# Tuning a nanobody against a Hydrotalea addiction module component

The target is an addiction module component from Hydrotalea, possibly a single domain of it. The site is a largely helical surface that mixes hydrophobic, polar and charged side chains. All structures here are modeled, so every effect on binding is a prediction.

Target: MSLFTEETLILYLYQETEPKLTREIEAALEDDIFLQEKLKMLQRSIKQLERLKNQSKLPREESVKSILAYAKKHAKK

Starting nanobody: QVQLVESGGGLVQAGGSLRLSCAASGFSEDVWRMEWYRQAPGKEREGVASLNLIGHGTRYADSVKGRFTISRDNAKNTVYLQMNSLKPEDTAVYYCNVFGEPIGGRVRPYWGQGTQVTVSA

A model of the two together, with the target as the first chain:
Amino acid sequence: MSLFTEETLILYLYQETEPKLTREIEAALEDDIFLQEKLKMLQRSIKQLERLKNQSKLPREESVKSILAYAKKHAKK
Amino acid sequence: QVQLVESGGGLVQAGGSLRLSCAASGFSEDVWRMEWYRQAPGKEREGVASLNLIGHGTRYADSVKGRFTISRDNAKNTVYLQMNSLKPEDTAVYYCNVFGEPIGGRVRPYWGQGTQVTVSA
Repeated sequence: MSLFTEETLILYLYQETEPKLTREIEAALEDDIFLQEKLKMLQRSIKQLERLKNQSKLPREESVKSILAYAKKHAKK
Repeated sequence: QVQLVESGGGLVQAGGSLRLSCAASGFSEDVWRMEWYRQAPGKEREGVASLNLIGHGTRYADSVKGRFTISRDNAKNTVYLQMNSLKPEDTAVYYCNVFGEPIGGRVRPYWGQGTQVTVSA
């Protein structure tokens, strides 16, 4: 089973995934409605968090943890 | 639906500069990444520059690094491509595209007419 963790999808959104993984994610996004919705939720959560916290000041790894925590709290919005 | 209108192309001599604009209407808050592409006659469309609203990152094709700059005007929903030190090989039709709604990732092709850039020797 192809597994794209939420952490990997966040890295993709920041354009930090290696080229092979980037191509795999983008190919899957063409047909996988669940992956599309998960990515939508994550990018919305990142944008909301950035408005509240000025994310450019956080270390990358801690930013990912903060994004995941925020997304899990607000997953149904 | 997002609609994209490119402008700012023209004829310029090598070494010159142009600024391209991409005006978006119907722009959704779910758009998170904007890109410029180009297609020269007889060649495949290639990526030129990308602006990521997440983390405020930019990326460039190797062939344009140091010469082209992508930027955004948040107030006008407009993205720009500043092209300096133009070379004849930059001659192409330039297109913009966005990532986000309706699909959440790669936007299905909302390729406009593009804007022609011609660089004479």

Residues are numbered sequentially along each chain, without an antibody scheme. All mutations are in the nanobody, and each design builds on the running best, initially the starting sequence.

## The CDR1 and CDR2 loops

Glu29 hydrogen-bonds through its backbone to target Lys47. Is mutating glutamate 29 to tyrosine tolerated without loss of affinity?

Result: No, predicted affinity falls sharply, and the model finds no reliable binding position. Tyrosine keeps the backbone, so losing negative charge near target Arg44 and Lys47 may be the problem.

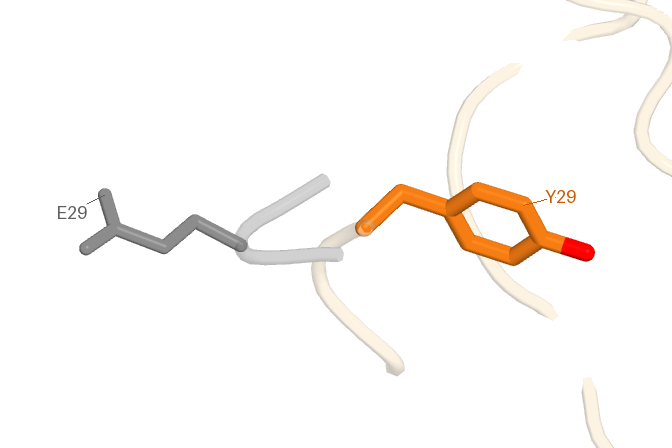
Glutamate 29 to tyrosine, with the old side chain gray and the new one orange; target residues, blue in these close-ups, are too distant to appear. Each close-up shows one of several predicted models, with close polar atoms joined by dashes; a bond that most other predictions lack is treated as absent in the text.

Leu53 grazes target Glu50, and Gly55 grazes target Tyr14 and Glu50. Suppose we mutate leucine 53 to alanine and glycine 55 to alanine: is that an upgrade?

Result: No, a large predicted downgrade, with no dependable pose. Such light contacts do not explain the loss.

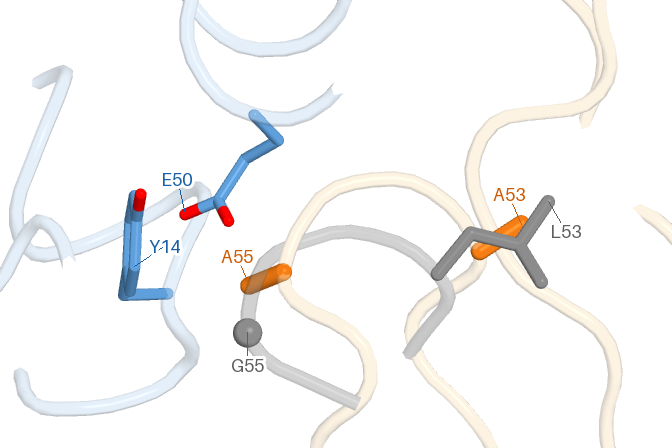
Leucine 53 to alanine and glycine 55 to alanine, beside target Tyr14 and Glu50.

Val31's backbone hydrogen-bonds to target Lys47, while Ile54 rests against target Leu13, Tyr14, Gln43 and Ile46. Would a design with valine 31 to tyrosine and isoleucine 54 to arginine be preferred?

Result: No, the running best is predicted to bind better, and the variant's placement is uncertain. Arginine may suit this largely hydrophobic patch poorly, though either mutation could be responsible.

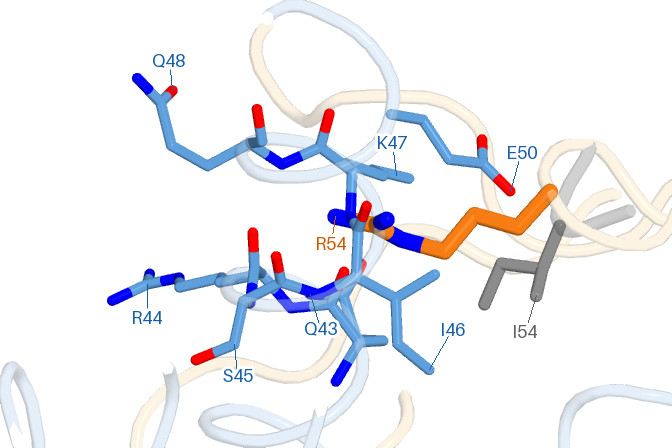
Isoleucine 54 to arginine, laid onto the earlier pose near target Gln43, Ile46, Lys47 and Glu50.

Asp30 hydrogen-bonds to target Gln43 and forms a salt bridge with target Arg44; Ile54 and Gly55 adjoin target Tyr14. Are aspartate 30 to serine, isoleucine 54 to aspartate and glycine 55 to tyrosine tolerated together?

Result: No, computed affinity drops steeply, and no convincing complex emerges. Losing a salt bridge, charging the hydrophobic patch and adding bulk could each contribute.

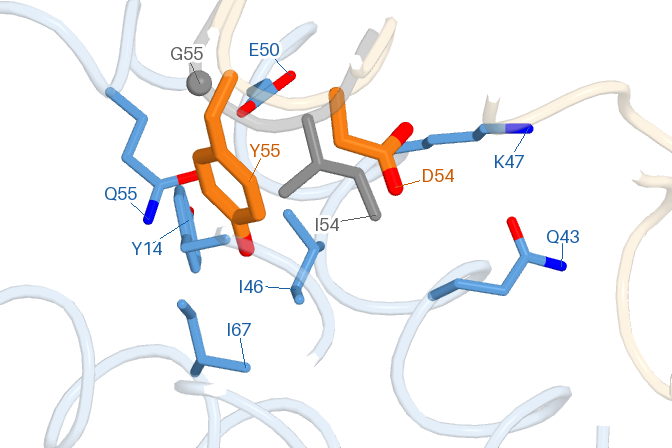
Isoleucine 54 to aspartate and glycine 55 to tyrosine, laid onto the earlier pose near target Tyr14, Ile46 and Glu50.

## CDR3 and its partner loops

Asp30 and Val31 engage target Gln43, Arg44 and Lys47, while Ile103 has no consistent partner. Would aspartate 30 to serine, valine 31 to aspartate and isoleucine 103 to threonine be an upgrade?

Result: No, a predicted downgrade, without a trustworthy pose. Moving the acid one position along may break its pairing with target Arg44, but no mutation is isolated here.

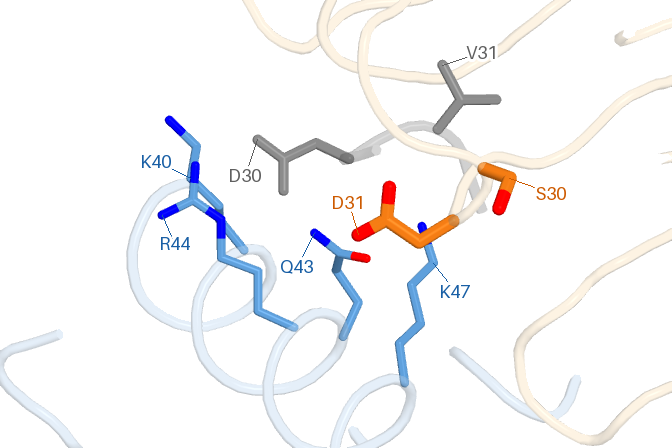
Aspartate 30 to serine and valine 31 to aspartate, laid onto the earlier pose near target Gln43, Arg44 and Lys47.

Ile54 occupies the hydrophobic patch, Gly104 brushes target Gln36, and Arg106 forms a salt bridge with target Glu26. Would mutating isoleucine 54, glycine 104 and arginine 106 all to tyrosine be preferred?

Result: No, the model favors the running best and cannot place the variant securely. The rings may be hard to accommodate, and Tyr106 cannot form a salt bridge.

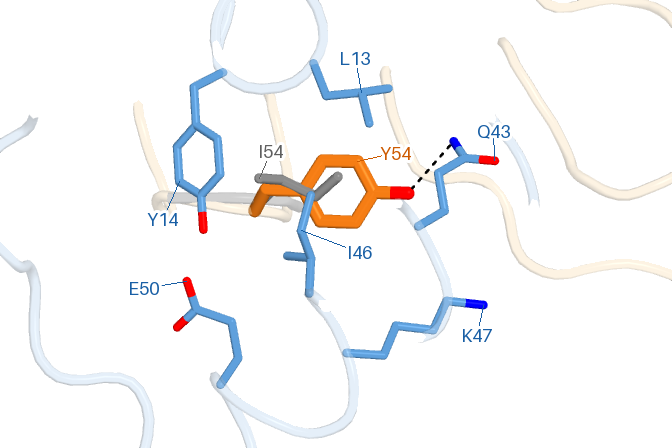
Isoleucine 54 to tyrosine, among target Leu13, Tyr14, Gln43 and Ile46.

Asn52 lies against target Gln15, hydrogen-bonding to it and to the backbone of target Leu13. Is asparagine 52 to tyrosine tolerated?

Result: No, much of the predicted affinity is lost, along with any reliable pose. A compact amide can both donate and accept hydrogen bonds at close range, a geometry that a large ring probably cannot reproduce.

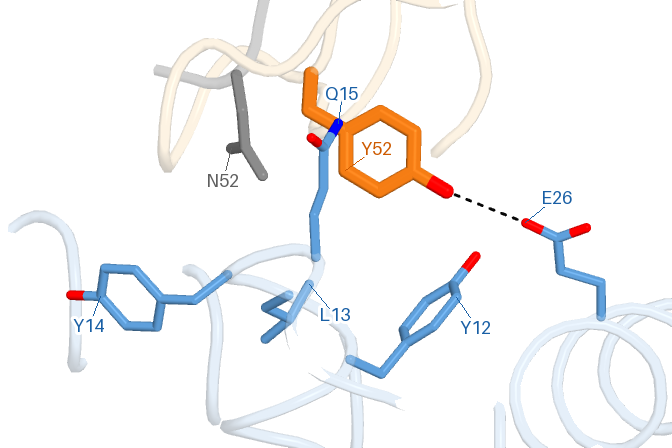
Asparagine 52 to tyrosine, near target Leu13, Tyr14 and Gln15.

Gly105 lightly contacts target Leu29. Suppose we swap glycine 105 to proline: does binding improve?

Result: No, it is expected to weaken, and the docking becomes uncertain. The loop may need glycine's small size or backbone freedom.

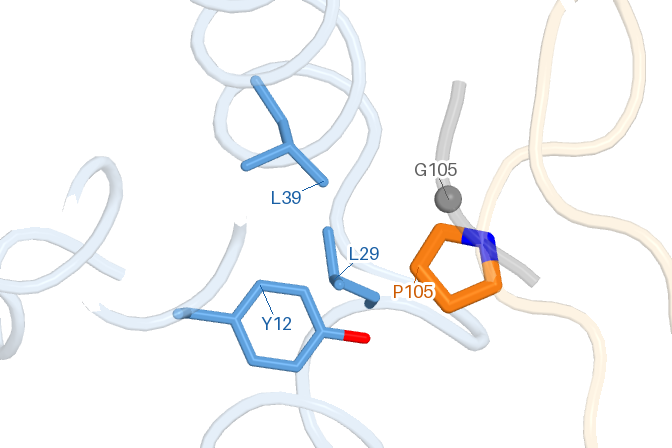
Glycine 105 to proline, near target Tyr12, Leu29 and Leu39.

Pro102 only skims target Lys40. Would a design with proline 102 to aspartate be preferred?

Result: Yes, it is predicted to bind better and becomes the running best. Asp102 has no lasting target contact, but the nanobody shifts. Trp32 now also meets target Leu39 and Lys40, and Glu29 trades its backbone bond to target Lys47 for a salt bridge. Asp30 loses its hydrogen bond to target Gln43 and its packing against target Arg44. The benefit seems indirect, perhaps because removing proline lets CDR3 settle differently.

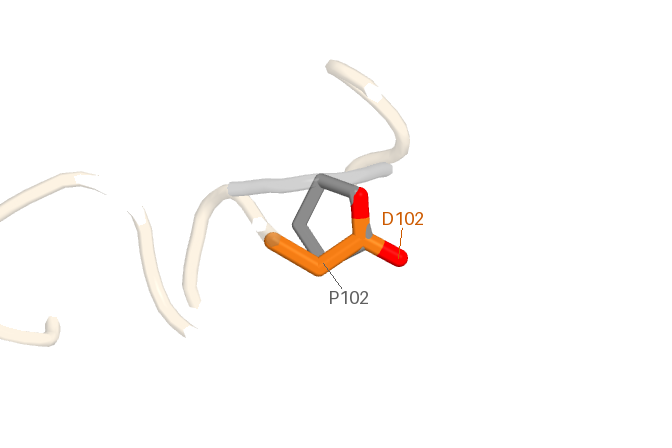
Proline 102 to aspartate, with no target residue close enough to draw.

## Around the hydrophobic patch

Asn52 bonds to target Leu13 and Gln15, Ile54 contacts target Leu13, Tyr14 and Ile46, and Phe99 leans on target Tyr12 and Leu29. Are asparagine 52 to glycine, isoleucine 54 to leucine and phenylalanine 99 to tryptophan tolerated?

Result: No, predicted affinity plunges, leaving no credible pose. Removing the Asn52 amide is a plausible cause, as is crowding by tryptophan.

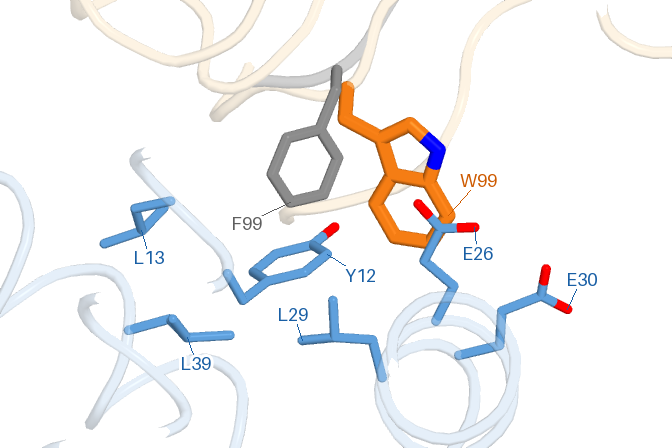
Phenylalanine 99 to tryptophan, near target Tyr12, Leu13 and Leu29.

Ile54 still covers the patch, and since the shift, Gly105's backbone hydrogen-bonds to target Lys40. Would isoleucine 54 to leucine with glycine 105 to leucine be an upgrade?

Result: No, a downgrade in the model. The nanobody moves: Leu54 contacts target Tyr14, Ile46 and Glu50, while Leu105 loses the backbone bond and merely brushes target Gln36. Trp32 leaves target Lys40 and Gln43 and picks up target Leu29. A side chain at 105 may disturb the loop's fit.

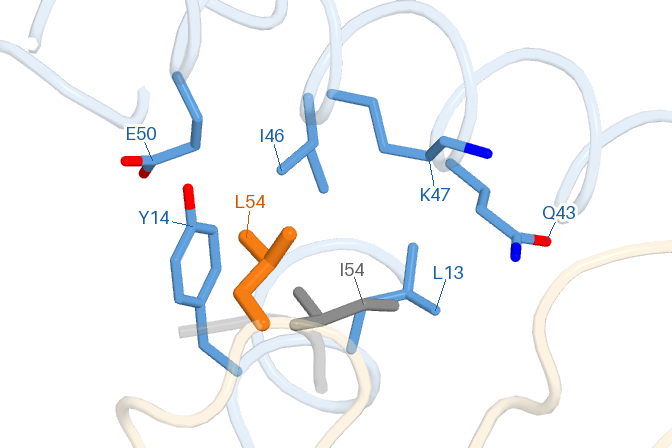
Isoleucine 54 to leucine, near target Tyr14, Ile46 and Glu50.

Next to Ile54 on the patch, Gly55 just reaches target Tyr14. Would isoleucine 54 to leucine with glycine 55 to asparagine be preferred?

Result: Yes, predicted binding improves, and this becomes the running best. Leu54 sits against target Leu13, Gln43 and Ile46, while Asn55 settles onto target Tyr14. The pair seems to share out the surface well.

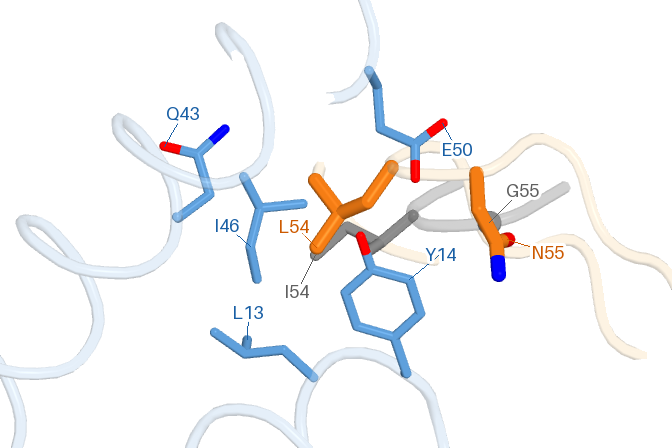
Isoleucine 54 to leucine and glycine 55 to asparagine, beside target Leu13, Tyr14, Gln43 and Ile46.

With Asn55 resting on target Tyr14, is reverting asparagine 55 to glycine tolerated?

Result: No, predicted affinity declines. Gly55 hardly reaches the ring and Leu54 loses target Ile46, although Pro109 gains contact with target Glu26. This isolates a benefit of Asn55, probably from covering Tyr14 and steadying its neighbor.

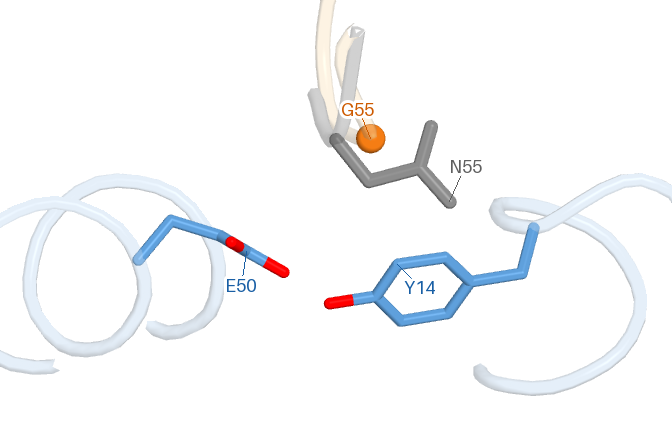
Asparagine 55 to glycine, near target Tyr14 and Glu50.

## CDR3 near the target's acidic residues

Arg106 now only grazes target Gln36. Suppose we mutate arginine 106 to lysine: is that an upgrade?

Result: No, the prediction is more of a wash, so arginine stays. Lys106 keeps the positive charge and makes only faint contact with target Glu30 and Gln36, which may explain the indifference.

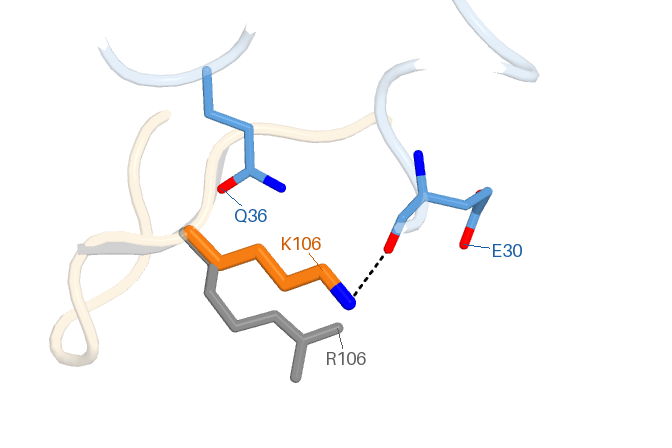
Arginine 106 to lysine, near target Glu30 and Gln36.

Gly105 bonds to target Lys40, and Arg106 skims target Gln36. Would glycine 105 to serine with arginine 106 to glycine be preferred?

Result: No, the running best has stronger predicted binding. Ser105 loses the backbone bond, and Gly106 still skims target Gln36. Arg108 gains contact with target Glu30, but Glu29 loses its salt bridge to target Lys47. Replacing Gly105 is again a suspect, though the lost charge may also matter.

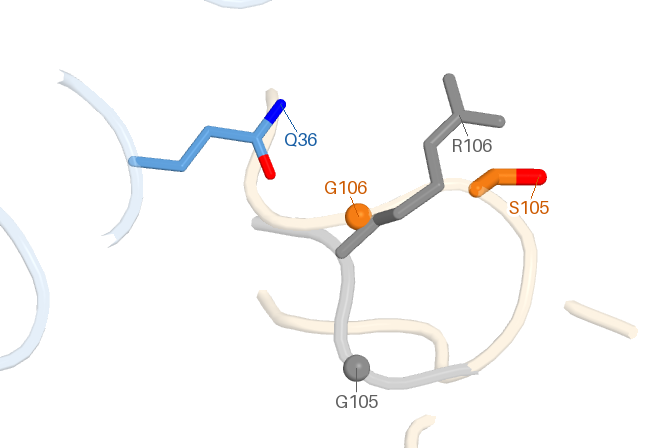
Glycine 105 to serine and arginine 106 to glycine near target Gln36, with the old binder laid onto the new pose.

Leu54 contacts target Leu13, Gln43 and Ile46, Phe99 meets target Tyr12 and Leu29, and Arg106 brushes target Gln36. Are leucine 54 to isoleucine, phenylalanine 99 to leucine and arginine 106 to lysine tolerated?

Result: Yes, and predicted affinity even improves, giving a new running best. Ile54 keeps the same partners, Leu99 retains only target Tyr12, and Lys106 hydrogen-bonds to the backbone of target Glu30. Pro109 gains target Glu26, while Arg33 loses a hydrogen bond to target Tyr12. Lysine alone was neutral, so the smaller Leu99 may help CDR3 reseat, but the credit cannot be divided.

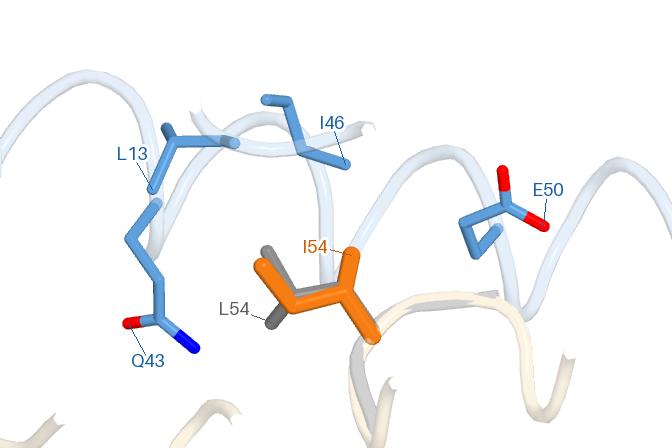
Leucine 54 to isoleucine, beside target Leu13, Gln43 and Ile46.

Ile103 has no regular target partner. Would swapping isoleucine 103 to asparagine be an upgrade?

Result: No, predicted binding is about level, so isoleucine stays. Asn103 likewise stays clear of the target, probably explaining the tie. Elsewhere, Arg59 gains a salt bridge with target Glu16.

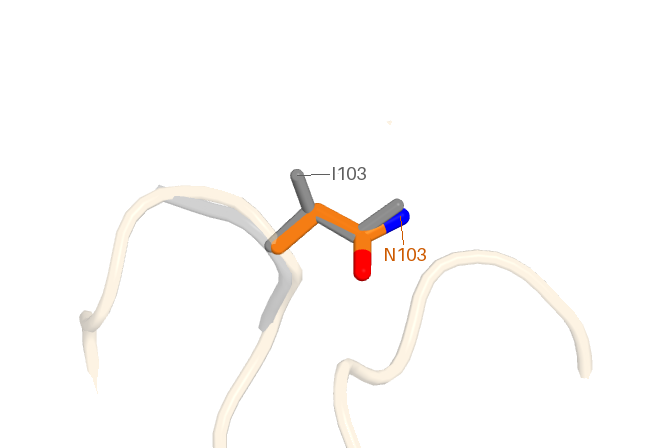
Isoleucine 103 to asparagine, with no target residue close enough to draw.

## The whole interface

The best design overall differs from the start by Asn55, Leu99, Asp102 and Lys106. It is predicted to bind far better, with moderate confidence in the modeled interface.

Final nanobody: QVQLVESGGGLVQAGGSLRLSCAASGFSEDVWRMEWYRQAPGKEREGVASLNLINHGTRYADSVKGRFTISRDNAKNTVYLQMNSLKPEDTAVYYCNVLGEDIGGKVRPYWGQGTQVTVSA

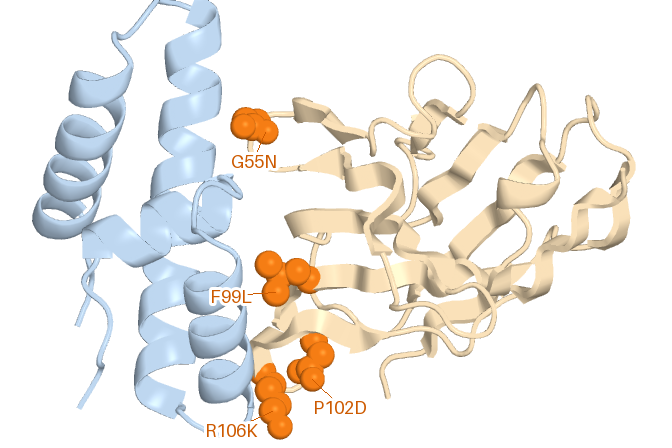
The final complex, with the target pale blue, the nanobody pale orange and side chains that differ from the start as orange spheres.

The predictions favor a hydrophobic core in which nanobody Trp32 spans target Leu13, Leu39, Lys40 and Gln43. Isoleucine or leucine at 54 covers target Leu13 and Ile46, Asn55 covers target Tyr14, and Leu99 meets target Tyr12. Target Gln15 takes polar partners: nanobody Glu35, Ser50, Asn52 and Arg59. Complementary charges complete the interface, with nanobody Arg33, Glu101 and Arg108 pairing with target Glu26, Lys40 and Glu30, respectively.

The models also favor aspartate over proline at 102, and glycine at 105, whose backbone bonds to target Lys40. They argue against replacing Asn52 or Gly105, removing the acids at 29 and 30, and putting charged or aromatic side chains at 54, although most of those mutations were tested only in combination.